Nanobody designs against the integron cassette protein VCH-CASS1

An arginine projected from a helix at the binding site on the target, a VCH-CASS1 domain-containing integron cassette protein from Paenibacillus. Near it lay a loop carrying a tryptophan and a short stretch of strand. All structures and outcomes described here came from computation and remain predictions that no experiment has checked.

Target sequence: MIVLTNSDQMREYLRGVLARAGHHAQNVEACIMALFGGVIAYKDKGTHLEVKEHDGDMKNVLRAQIKGKRYAFTYNHDGQCIEMREDSTRGSVKVSFDDNWTLSRIRTLFASL

Starting nanobody: EVQLVESGGGLVQPGGSLRLSCAASRFTSHYPFYYWVRQAPGKGLEWVSEILVYGDSTKYPDSVKGRFTISRDNAKNTLYLQMNSLRPEDTAVYYCAANRPSLDPRRSGDYDYRGQGTLVTVSS

Co-folded model of the target and the binder:
Amino acid sequence: MIVLTNSDQMREYLRGVLARAGHHAQNVEACIMALFGGVIAYKDKGTHLEVKEHDGDMKNVLRAQIKGKRYAFTYNHDGQCIEMREDSTRGSVKVSFDDNWTLSRIRTLFASL
Amino acid sequence: EVQLVESGGGLVQPGGSLRLSCAASRFTSHYPFYYWVRQAPGKGLEWVSEILVYGDSTKYPDSVKGRFTISRDNAKNTLYLQMNSLRPEDTAVYYCAANRPSLDPRRSGDYDYRGQGTLVTVSS
């Protein structure tokens, strides 16, 4: 896991995820922006976002702590959605996001975690 | 696909209480918001509660706030509506419903999945 500690790392991560989504996951491009903003806005103060690494490359897996619990956000290609899982990529799926989600509904979810 | 079956309706006197149940075939990560809605004779659908099944959010319109309580048992895939201090104007067919997050169920009246309903009659 790579820790995102500054805005340049966050910029690099987000640009990479959006570029890959444009090729492989067009039905989640808008919700990637909303989820990234939501995670930053609702993550616990003093904690950092973490991203999964494979062979030096950032993967499309983000972990954050929200209200004392850890969540992993990962793309499910077969389901064409971004899954919010408990703790890690092996955790149970709590919510599946795609571009059918409104910003209002995403905000409600994050506020209720 | 989500299948929803309501039960627990009946005849009750004003001021009485009734508990409705909604059996869902499953709660899915794609439909984390569930609803109770009702339709009085000759009227459109009115939402009466919302619950997030993977969080701590419940919501009610002013007409039922403080009298109705939505709840869930995720292990049983079941939603409940506890209705207290019932009034004649609460008489309606009550439906359990689920929606994709793209719809505003409070304004559109459209629901992706809705059961067959259970009749609640409040009369002396």

Residues are numbered sequentially along each chain, without an antibody scheme. In the starting binder's CDR1, S29 and H30 lay along the target strand around S96, P32 touched target W101, and F33 rested against target W101, R105 and T108. Binder Y35 and E50 held R105, the helix arginine, by a hydrogen bond and a salt bridge. In CDR2, L52, Y54 and D56 met target L109, K94 and S112, respectively. In CDR3, P101 sat against target W101 and R105, and S102 against target N100.

The first design combined S29T, P32T and F33N, and the short version was far worse predicted binding. The model could not place it reliably. Trading the binder's F33 ring for a small polar amide may have removed important cover from target W101, R105 and T108, but the replacements were not tested separately.

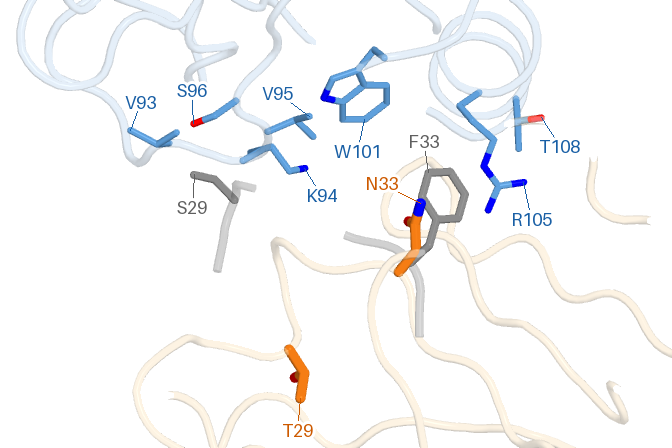
Binder F33N and S29T, laid onto the earlier pose near target V95, S96, W101 and R105, with old side chains gray, new ones orange and target residues blue. These views use one predicted model apiece and draw its polar contacts as dashes; a bond that most other predictions lack is treated as absent in the text.

Between the starting nanobody and an L52W design, the better predicted binder was the start, by a wide margin. Binder L52 had leaned on target L109, whereas the tryptophan version found no dependable pose. The indole was probably too bulky for that spot beside the helix.

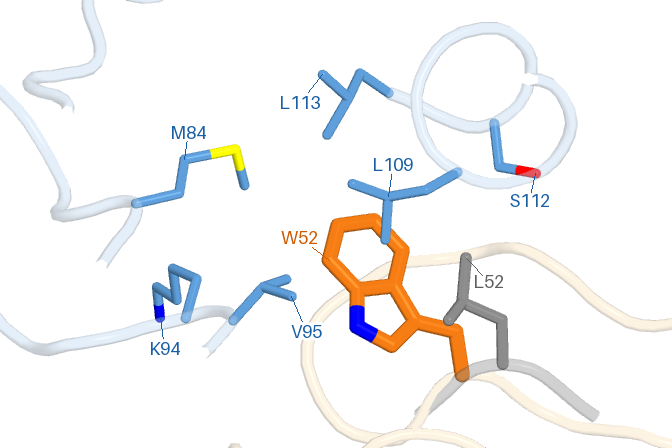
Binder L52W with target M84, L109, S112 and L113.

As for S29D with L52F, this design was expected to bind far more loosely, and its position on the target was uncertain. Binder S29 had hydrogen-bonded to target S96, and L52 had touched target L109. Either a charge against the strand or a ring against the helix could have been responsible.

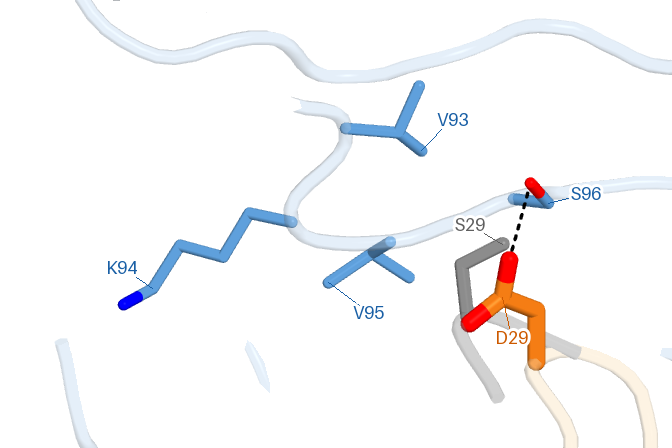
Binder S29D beside target V93, K94, V95 and S96.

For Y54V with S102N, the upshot was better predicted binding. Binder V54 kept the tyrosine's contact with target K94 and added V95, suggesting that a compact nonpolar side chain suited the strand. Binder N102 touched target N100 and shared a backbone hydrogen bond with it, as serine had. Both replacements were carried into the working design, the best so far.

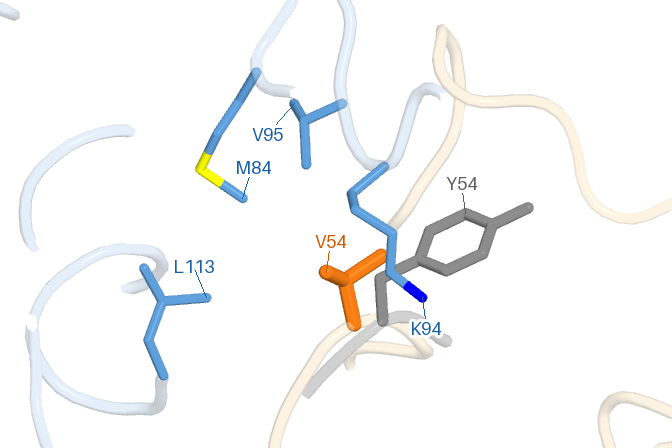
Binder Y54V with target M84, K94, V95 and L113.

Of the working design and its V54E variant, the working design was predicted to bind better. Binder E54 still lay against target K94 and V95 but formed no salt bridge with the lysine. Elsewhere, target R105 gained a hydrogen bond from the binder's P101 backbone and no longer had the like-charged binder R106 close by. The cost of placing a carboxylate on a partly nonpolar surface may have outweighed both changes.

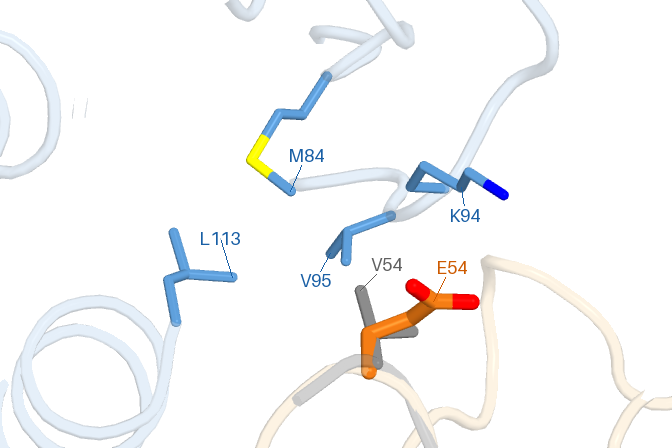
Binder V54E with target M84, K94, V95 and L113.

With E50D and P101D, the nanobody was modelled as binding far more loosely, and no trustworthy complex emerged. Binder E50 had paired with target R105, and the shorter aspartate may have failed to reach it. P101D also put a charge where the proline ring had met target W101, so the cause remained open.

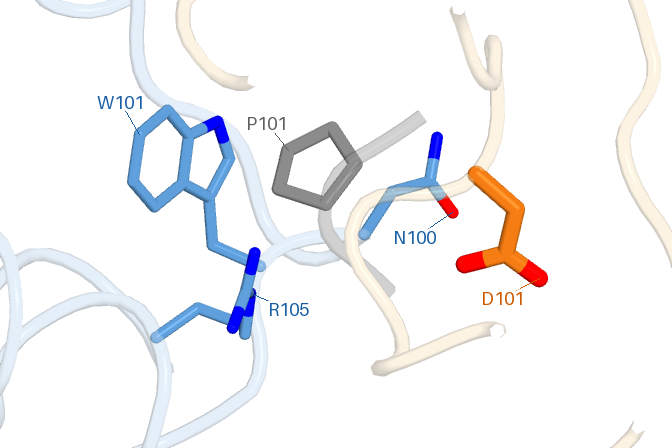
Binder P101D, laid onto the earlier pose near target N100, W101 and R105.

S57L, in short, was predicted to bind better. The serine in the binder's CDR2 had only grazed target T108 and S112, while leucine settled against S112. Its longer side chain plausibly filled space at the end of the helix. The working design took on L57.

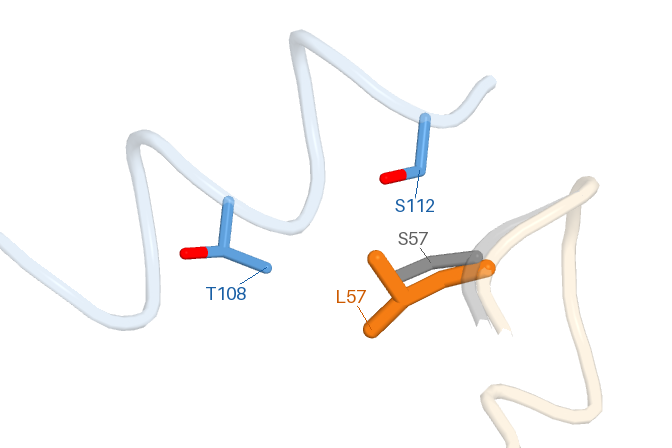
Binder S57L beside target T108 and S112.

Between the working design and P101G, the prediction favored the variant. Binder P101 had rested on target W101, whereas glycine made a backbone hydrogen bond with target T102. Binder D104 also came against target R105 and formed a salt bridge, and binder V54 reached target L113. Glycine has the backbone NH and flexibility that proline lacks, which may have let CDR3 settle closer. G101 was kept.

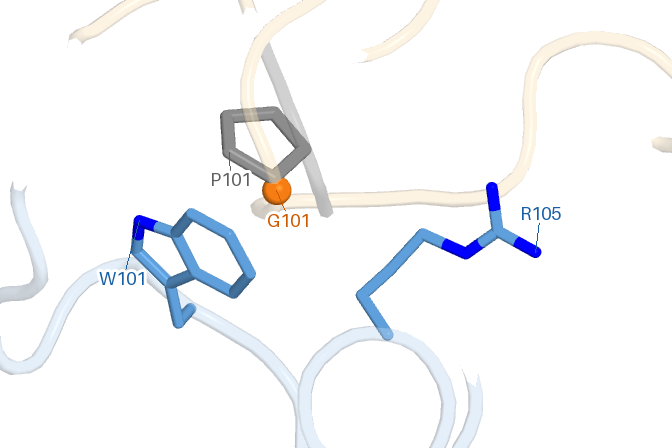
Binder P101G with target W101 and R105.

The design carrying Y35N, G55D and D56L was expected to hold the target much more loosely. Binder position 35 lost its hydrogen bond to target R105, position 55 lost its faint touch on target S112 and L113, and position 56 lost its backbone hydrogen bond to S112. Binder L52 gained contact with S112. The missing hydrogen bonds offered a plausible explanation, though no replacement could be singled out.

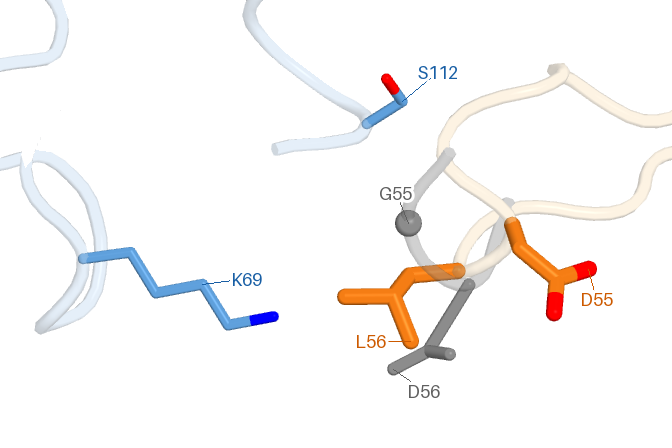
Binder G55D and D56L near target K69 and S112, with the old binder laid onto the new pose.

For S29F with H30N, the summary was far worse computed binding. Binder F29 spread over target V93, K94 and V95 and kept the backbone hydrogen bond to S96, but lost the serine's additional bond to that residue. Binder N30 hydrogen-bonded to target S96 in place of the histidine's packing against C81 and S96. Binder V54 also parted from target L113, hinting at a shift across the interface.

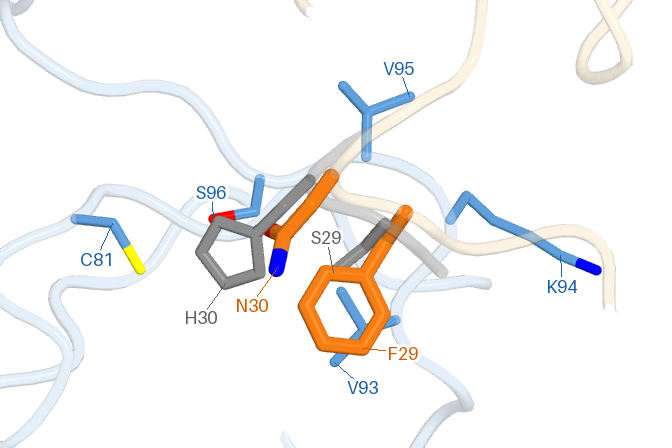
Binder S29F and H30N with target C81, V93, V95 and S96.

Of the working design and a variant with G101A and N102Y, the former was by far the better predicted binder. The variant had no reliable placement. Binder G101 had bonded to the backbone of target T102, and binder N102 had touched target N100. Added bulk at either position could have disturbed this meeting of loops.

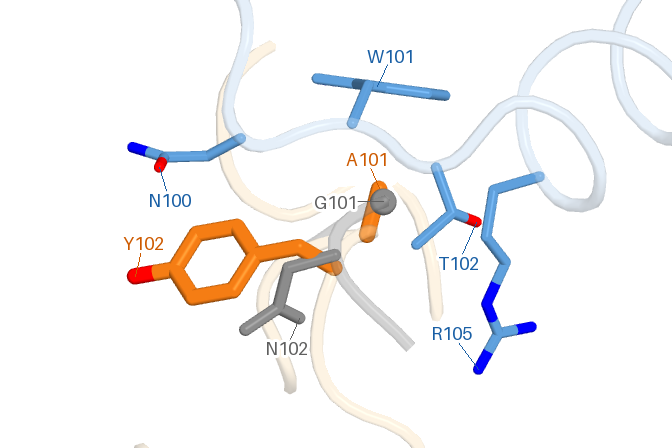
Binder G101A and N102Y with target N100, W101, T102 and R105.

As for L103S, it was predicted to bind about as well as the working design, which stayed unchanged. Leucine and serine at this CDR3 position both merely brushed target T102 and R105, so there seemed little to gain or lose.

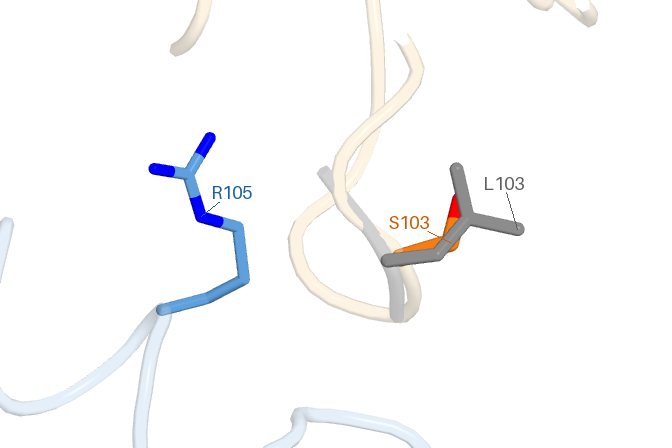
Binder L103S near target R105.

The short version for V54D was far worse predicted binding. Binder V54 had sat against target K94 and L113, and the aspartate design could not be placed with confidence. Together with V54E, this suggested that the patch disfavored acids despite its lysine. Aspartate may have fared worse because it has less nonpolar chain to offer than glutamate.

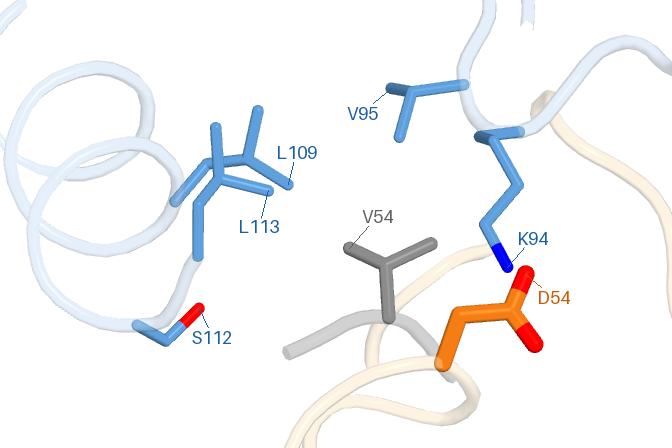
Binder V54D with target K94, V95, L109 and L113.

Between the working design and D56S, neither was predicted to be the better binder, and D56 stayed. Binder S56 preserved the backbone-to-backbone hydrogen bond with target S112 and added another bond to that residue's backbone. The addition brought no evident benefit, suggesting that the main chain mattered most here.

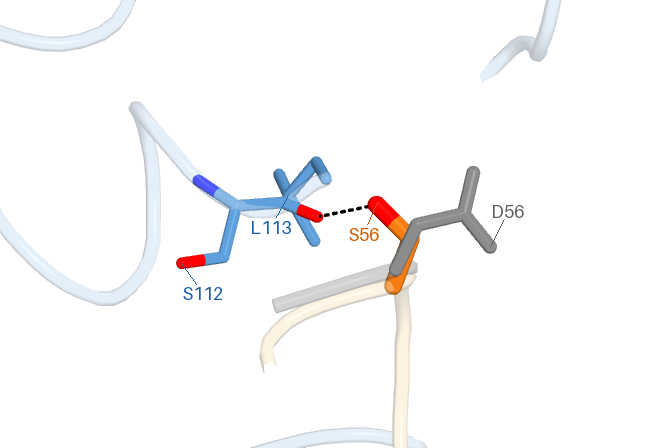
Binder D56S beside target S112 and L113.

With G101Y and L103E, the nanobody was expected to bind more loosely. Binder Y101 gave up the backbone bond to target T102 and only skimmed N100, while binder E103 hardly reached target R105 despite their opposite charges. Binder N102 gained contact with target W101, but binder D104 and V54 lost their packing on target R105 and L113. Much of what had arrived with glycine was undone.

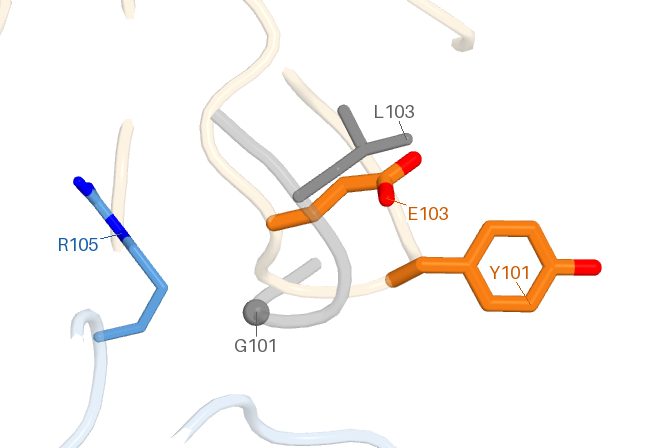
Binder G101Y and L103E near target R105, with the old binder laid onto the new pose.

For V54Y, a return to the starting residue, the upshot was worse modelled binding. The tyrosine kept the valine's contacts with target K94 and L113, added M84 and Y71, and hydrogen-bonded to Y71. These richer contacts did not explain the result, but the single replacement showed that valine was preferred in this background.

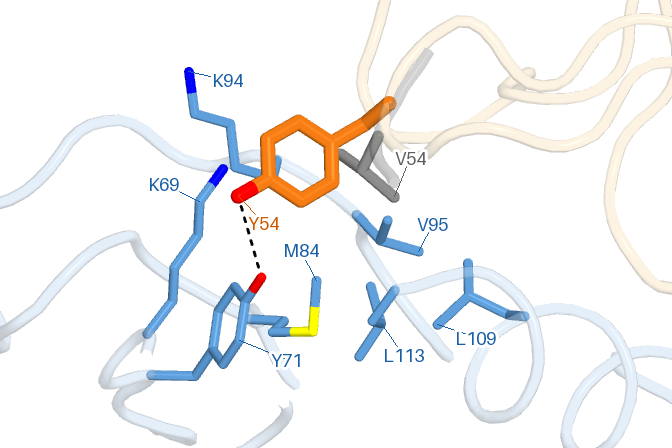
Binder V54Y with target Y71, M84, K94 and L113.

Of the working design and S29F alone, the working design was predicted to bind far better. Binder F29 retained contact with target V93 and V95 and the backbone bond to S96. Once again, the serine's additional bond to S96 disappeared, as did binder V54's contact with target L113. Phenylalanine was thus costly even without H30N, probably because it lacked a hydroxyl and crowded the strand.

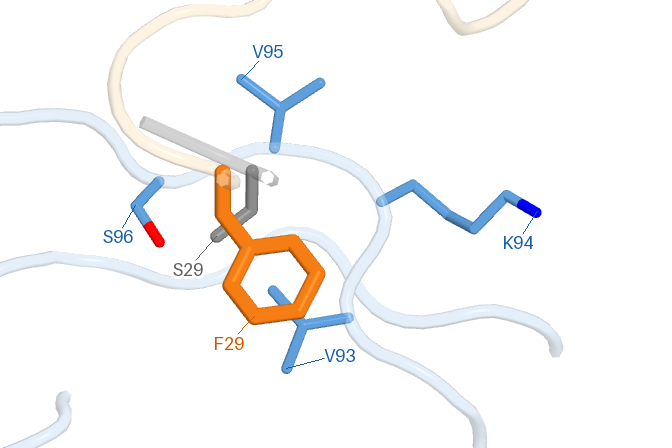
Binder S29F beside target V93, K94, V95 and S96.

The design with T28D, L103S and R107I was modelled as binding more tightly, and all three replacements were kept. Binder positions 28 and 107 had no lasting target contact before or after, and position 103 still only brushed target T102 and R105. Binder L52 gained contact with target T108. L103S alone had been neutral, so the other replacements may have acted through loop shape or a more negative charge, but the contacts left the cause unclear.

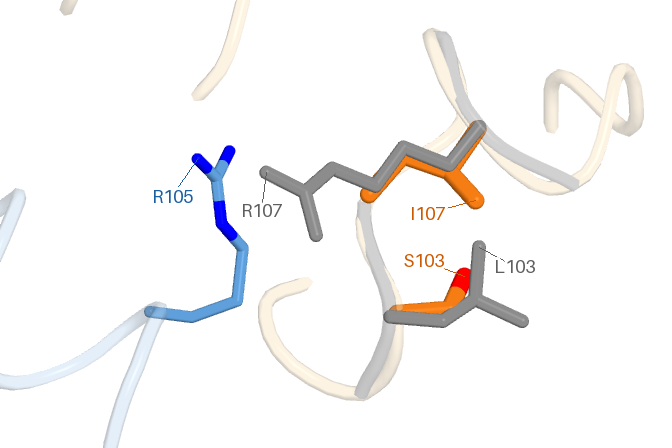
Binder L103S and R107I near target R105.

That design was the best overall, with a confidently modelled interface and far better predicted binding than the start. It carried T28D, Y54V, S57L, P101G, S102N, L103S and R107I.

Final nanobody: EVQLVESGGGLVQPGGSLRLSCAASRFDSHYPFYYWVRQAPGKGLEWVSEILVVGDLTKYPDSVKGRFTISRDNAKNTLYLQMNSLRPEDTAVYYCAANRGNSDPRISGDYDYRGQGTLVTVSS

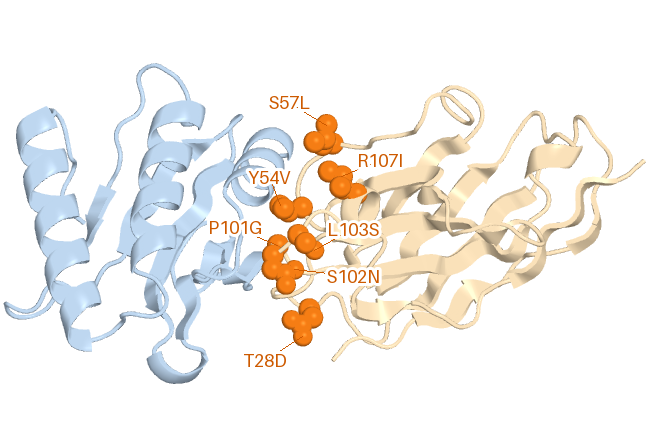
The whole final complex, with the target pale blue, the binder pale orange and side chains that differ from the start as orange spheres.

The predictions favored a binder that engaged the target's strand, loop and helix together. Along the strand, they favored a small serine at binder position 29, bonded to target S96. Binder P32 and F33 covered target W101, while Y35, E50 and D104 surrounded target R105 with a hydroxyl and acids, although none of these was tested alone. Glycine at binder position 101 allowed a backbone bond to target T102. In CDR2, moderate aliphatic side chains did best: leucines at 52 and 57 against the helix, and valine at 54 against target M84 and L113. Binder position 56 accepted aspartate or serine with its backbone bond to target S112 intact, and 103 accepted leucine or serine. The predictions disfavored phenylalanine at binder position 29, tryptophan at 52, acids or tyrosine at 54, and combinations that stripped target R105 of its partners or replaced the glycine at 101.